The target was a DUF6998 domain-containing protein.

Target sequence: MNALKKSGIVRTYNSPVGDYAEWLVSTKMNFKLEKNSKKGYDAWDPETGLKYQIKSRWMHPGKNSRQLNVIRNYEDCQFDYLIAIIFSRDFEVSEAYLIPHDLITKYFPMNTHQNGIVVTVAGDFLKDPEIKDITKLLL

Starting nanobody, numbered sequentially along the chain: QWQLVESGGGLVQAGGSLRLSCTASGFTYIIYMYGWYRQTAGNEREWVAFIFDDGSTYYADSVKGRFTISRDNAKNTVYLQMNSLKPEDTAVYYCAAVTEEEQEASWGQGTPVTVSS

All structures and outcomes here were computed by structure prediction, and none was measured in an assay.

The first variant carried Glu101Leu in the binder's CDR3, where the glutamate had only grazed target His60 and Lys63. According to the prediction, it bound about as well as the starting design, which remained the parent sequence (the best design so far). The leucine brushed target His60, and a backbone hydrogen bond between binder Arg45 and target Asn14 disappeared. Neither side chain at 101 seemed to contribute much.

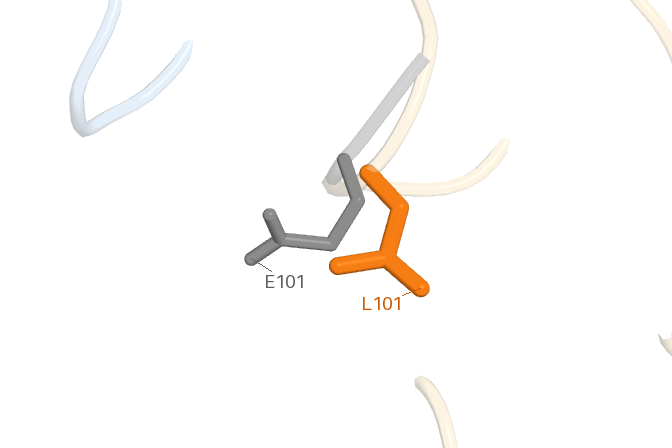
Glu101Leu, with the old side chain gray and the new one orange; target residues, blue in close-ups, are too distant to appear here. Here and below, any dashes link polar atoms that lie close in one sampled model; a bond that most other predictions lack is treated as absent in the text.

Glu102Ser and Gln103Glu were made together in CDR3. Glu102 had lightly touched target Trp58 and His60, while Gln103 had hydrogen-bonded to target Arg57 and His60 and rested against the arginine. The pair was a keeper, predicted to bind better, and entered the parent sequence. Ser102 stayed peripheral, but Glu103 formed a salt bridge with target Arg57, hydrogen-bonded to the backbone of target Trp58, and lay against both residues and target Val17. The new charge pairing was a plausible cause, although neither change was tested alone.

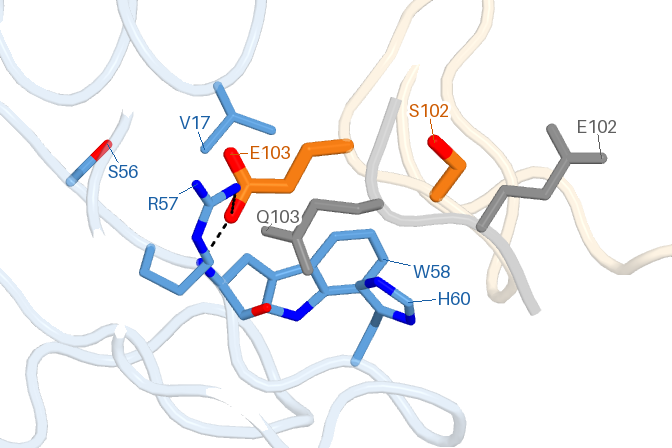
Glu102Ser and Gln103Glu with target Val17, Ser56, Arg57, Trp58 and His60.

The next variant combined Phe52Tyr in CDR2 with Ser102Val. Phe52 had packed against target Tyr20 and Phe91, and Ser102 had skimmed target Trp58 and His60. Following these changes, the binder was expected to bind far less tightly, and both were discarded. It could not be placed reliably on the target. An added hydroxyl in an aromatic contact may have been costly, but the branched valine could equally have disturbed CDR3.

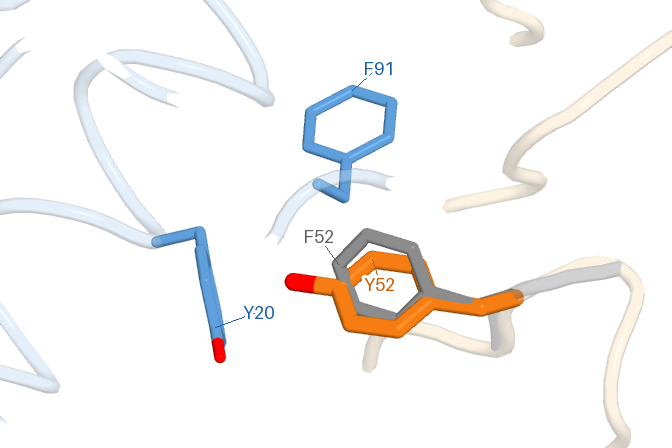
Phe52Tyr laid onto the parent's pose, beside target Tyr20 and Phe91.

Glu103Asp shortened the binder side chain that had paired with target Arg57 and contacted target Val17 and Trp58. The predicted effect on binding was a decrease, so glutamate stayed. No dependable structure of the complex emerged. Aspartate keeps the charge but is one methylene shorter, which suggested that reach mattered here.

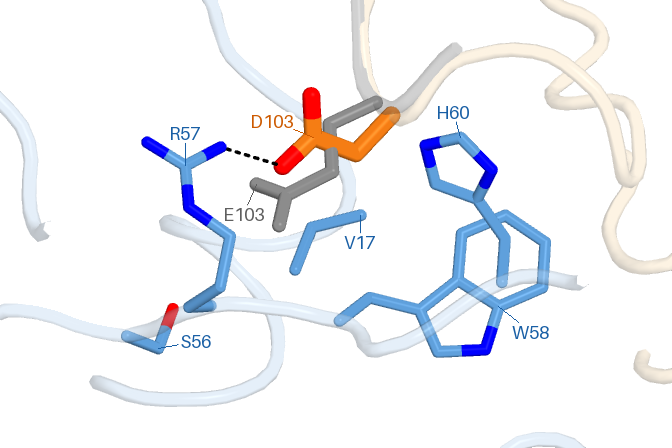
Glu103Asp with target Val17, Ser56, Arg57, Trp58 and His60.

Ser102Leu replaced the binder serine at the fringe of target Trp58 and His60. The prediction had this variant binding worse than the parent sequence, and it was set aside. Its placement was uncertain, and the serine's faint contacts did not explain the loss. This loop position may simply have suited a polar residue better than a hydrophobic one.

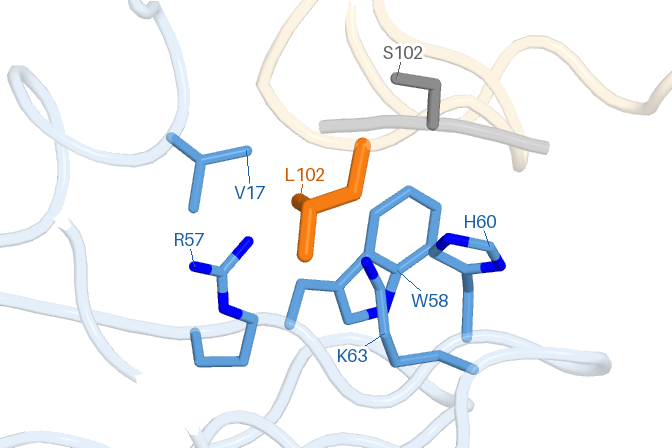
Ser102Leu with target Val17, Arg57, Trp58, His60 and Lys63.

Tyr32Arg and Met33Arg put two positive charges into CDR1, where Tyr32 had leaned on target Trp58 and Met33 on target Pro16. This variant was dropped, with far worse predicted binding. Its contacts could not be read with confidence. A charge facing the nonpolar proline ring may have been unfavorable, though the effects of the two changes could not be separated.

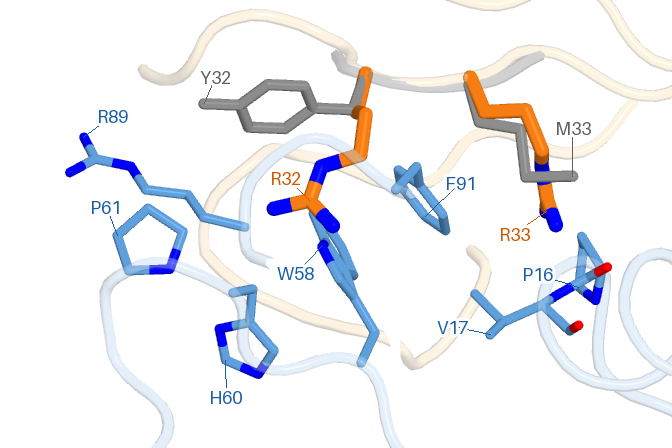
Tyr32Arg and Met33Arg laid onto the parent's pose, near target residues including Pro16, Trp58, Arg89 and Phe91.

Tyr32Lys changed only the binder tyrosine that had rested on target Trp58. After this change, the binder was expected to bind more tightly, and Lys32 was carried forward. The lysine also lay against that tryptophan, so the contacts alone did not account for the gain. Lysine can lay its hydrocarbon stem along a ring while leaving its charge exposed, which may have suited a site near the acidic target Asp90.

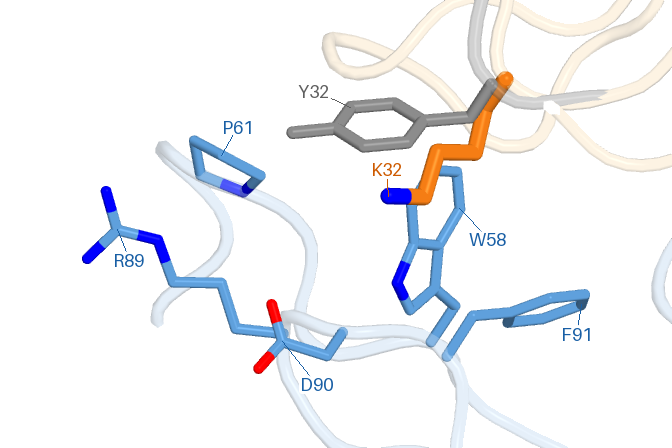
Tyr32Lys with target Trp58, Pro61, Arg89, Asp90 and Phe91.

Ala105Tyr introduced an aromatic ring in CDR3, where the alanine had sat against target Pro16. The computed result was a large decrease in binding, and alanine was retained. The prediction did not settle on a binding arrangement. Most likely, a space that fitted a methyl group had no room for tyrosine.

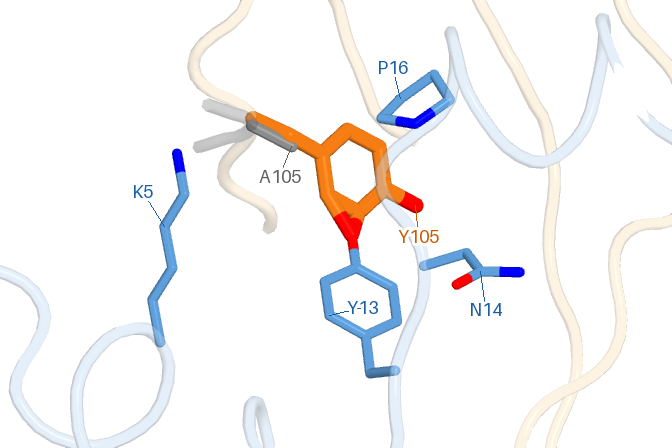
Ala105Tyr with target Lys5, Tyr13, Asn14 and Pro16.

Glu104Asp shortened a CDR3 residue that had made no consistent contact with the target. According to the prediction, the variant bound better, and it became the parent sequence. Asp104 had no steady partner either, but the backbone hydrogen bond between binder Arg45 and target Asn14 returned. The benefit was presumably indirect, perhaps through the shape of the loop.

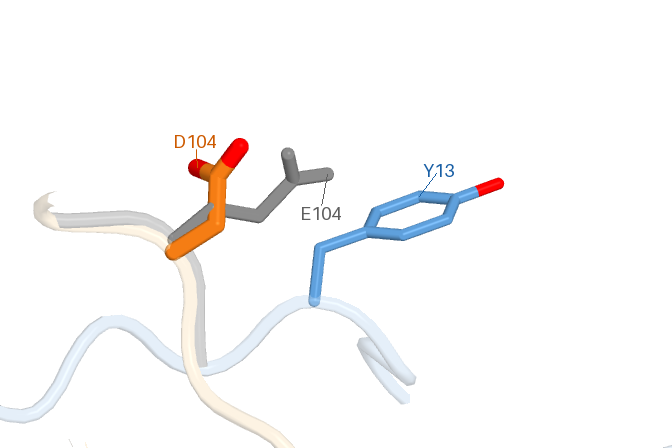
Glu104Asp with target Tyr13.

Phe50Val in CDR2 was paired with Glu103Phe in CDR3. Phe50 had covered target Pro16, Asp19 and Tyr20, while Glu103 had engaged target Val17, Arg57 and Trp58. The pair was rejected, as modelled binding was far worse. No trustworthy pose was obtained. Phenylalanine cannot form the salt bridge to target Arg57, and valine fills much less space than a ring, so either change could have been responsible.

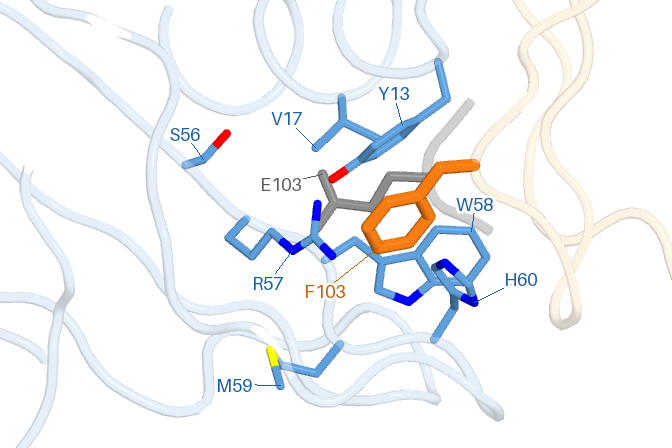
Glu103Phe with target residues including Val17, Arg57, Trp58 and His60.

Lys32Tyr restored the starting residue in CDR1, where the lysine by then touched both target Trp58 and Phe91. With this change, the binder was predicted to bind less tightly, and lysine was kept. Tyrosine reached the same two rings, while binder Tyr37 lost its packing against target Asn14. This suggested that lysine offered something beyond packing, possibly its charge.

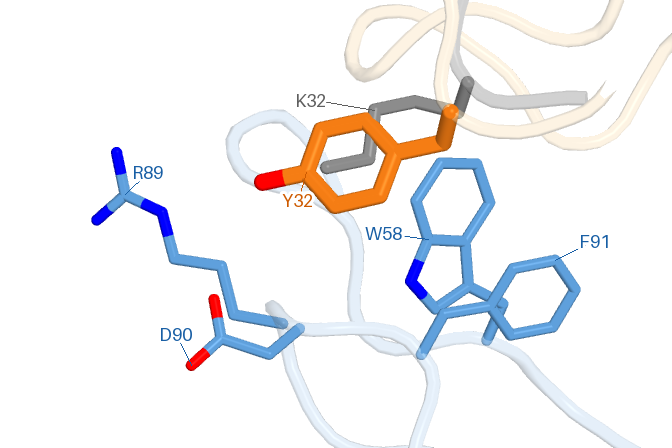
Lys32Tyr with target Trp58, Arg89, Asp90 and Phe91.

Thr99Gly removed a CDR3 side chain at a position in only marginal contact with target Trp58. Predicted binding decreased, leaving the parent sequence unchanged. Glycine kept the marginal contact, and binder Trp107 gained one with target Pro16, so the contacts gave no reason for the loss. Glycine may have made the loop too flexible.

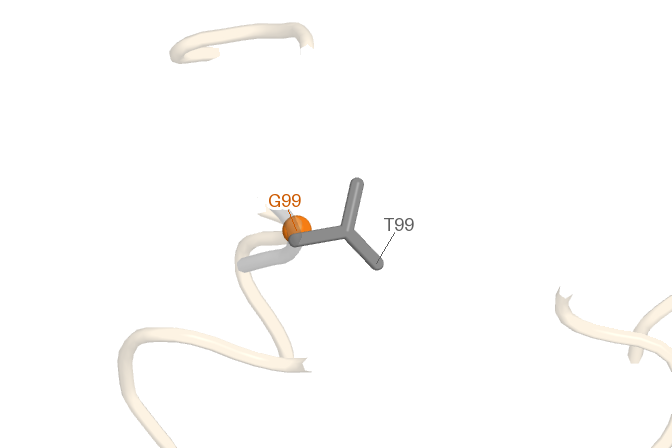
Thr99Gly, with no target residue near enough to be drawn.

Phe50Leu and Tyr58Phe were combined in the binder's CDR2. Phe50 had lain against target Pro16, Asp19 and Tyr20, and binder Tyr58 against target Tyr20 and Trp23. In the prediction, this variant bound better than the parent sequence, and both changes were adopted. Leu50 kept target Pro16 and Tyr20 but no longer touched Asp19, Phe58 kept both aromatic partners, and binder Met33 gained contact with target Phe91. Leucine may have fitted better beside the aspartate, or losing the hydroxyl may have suited the aromatic patch; neither change was isolated.

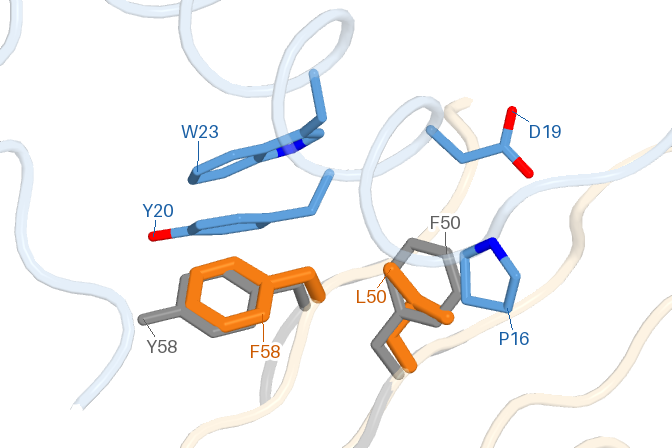
Phe50Leu and Tyr58Phe with target Pro16, Asp19, Tyr20 and Trp23.

Lys32Tyr was then made in this new parent sequence, where the lysine had a salt bridge to target Asp90 as well as packing against target Trp58 and Phe91. The variant was dropped, being predicted to bind far worse. Of those partners, tyrosine retained only Trp58. Losing both the charge pair and an aromatic contact could explain why the same change cost more in this background.

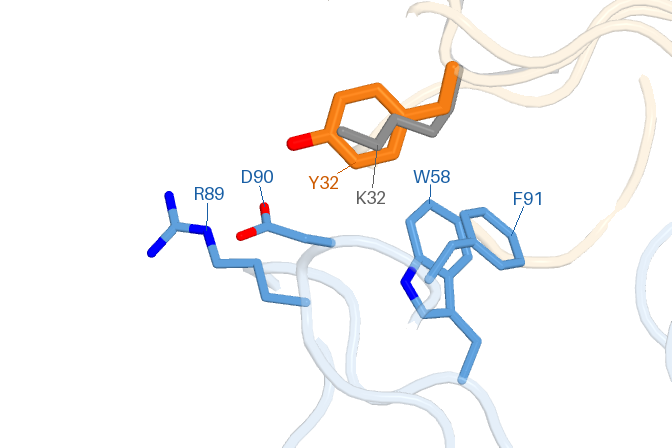
Lys32Tyr in the updated parent, with target Trp58, Arg89, Asp90 and Phe91.

Val98Glu replaced the CDR3 valine that had sat against target Pro16 and Trp58. Following this change, the binder was expected to bind much less tightly, so valine stayed. The variant had no well-defined position on the target. Burying a carboxylate against two largely nonpolar rings was the probable penalty.

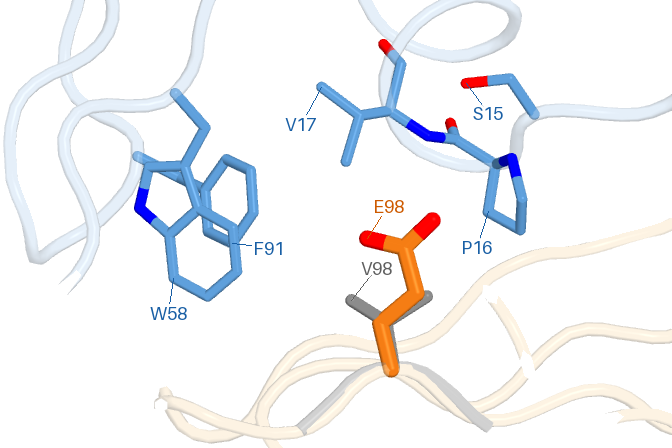
Val98Glu laid onto the parent's pose, with target Ser15, Pro16, Val17, Trp58 and Phe91.

The best design overall carried Tyr32Lys, Phe50Leu, Tyr58Phe, Glu102Ser, Gln103Glu and Glu104Asp. It was predicted to bind far better than the starting nanobody, and its interface was modelled with moderate confidence.

Final sequence: QWQLVESGGGLVQAGGSLRLSCTASGFTYIIKMYGWYRQTAGNEREWVALIFDDGSTFYADSVKGRFTISRDNAKNTVYLQMNSLKPEDTAVYYCAAVTEESEDASWGQGTPVTVSS

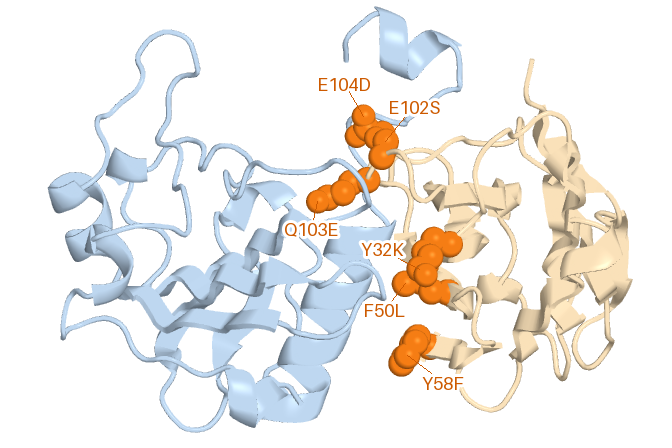
The whole final complex, with the target pale blue, the binder pale orange and the side chains that differ from the start as orange spheres.

Taken together, the predictions favored a binder that covered the target's Pro16, Val17, Tyr20, Trp23, Trp58 and Phe91 with hydrophobic side chains. In the best design these were Met33, Trp47, Leu50, Phe52, Phe58, Val98 and the small Ala105. Around that patch, the predictions favored long charged residues able both to pack and to pair: binder Lys32 with target Asp90, and binder Glu103 with target Arg57. The framework, which was never varied, added polar contacts from binder Tyr37, Glu44, Arg45 and Glu46 to target Asp19, Ser37, Asn14 and Lys35, respectively.

At individual binder positions, the predictions disfavored an acid at 98, a bulky ring at 105, a shorter acid at 103 and tyrosine in place of lysine at 32. CDR3 positions with little or no target contact also mattered: threonine was preferred to glycine at 99, serine to leucine at 102, and aspartate to glutamate at 104.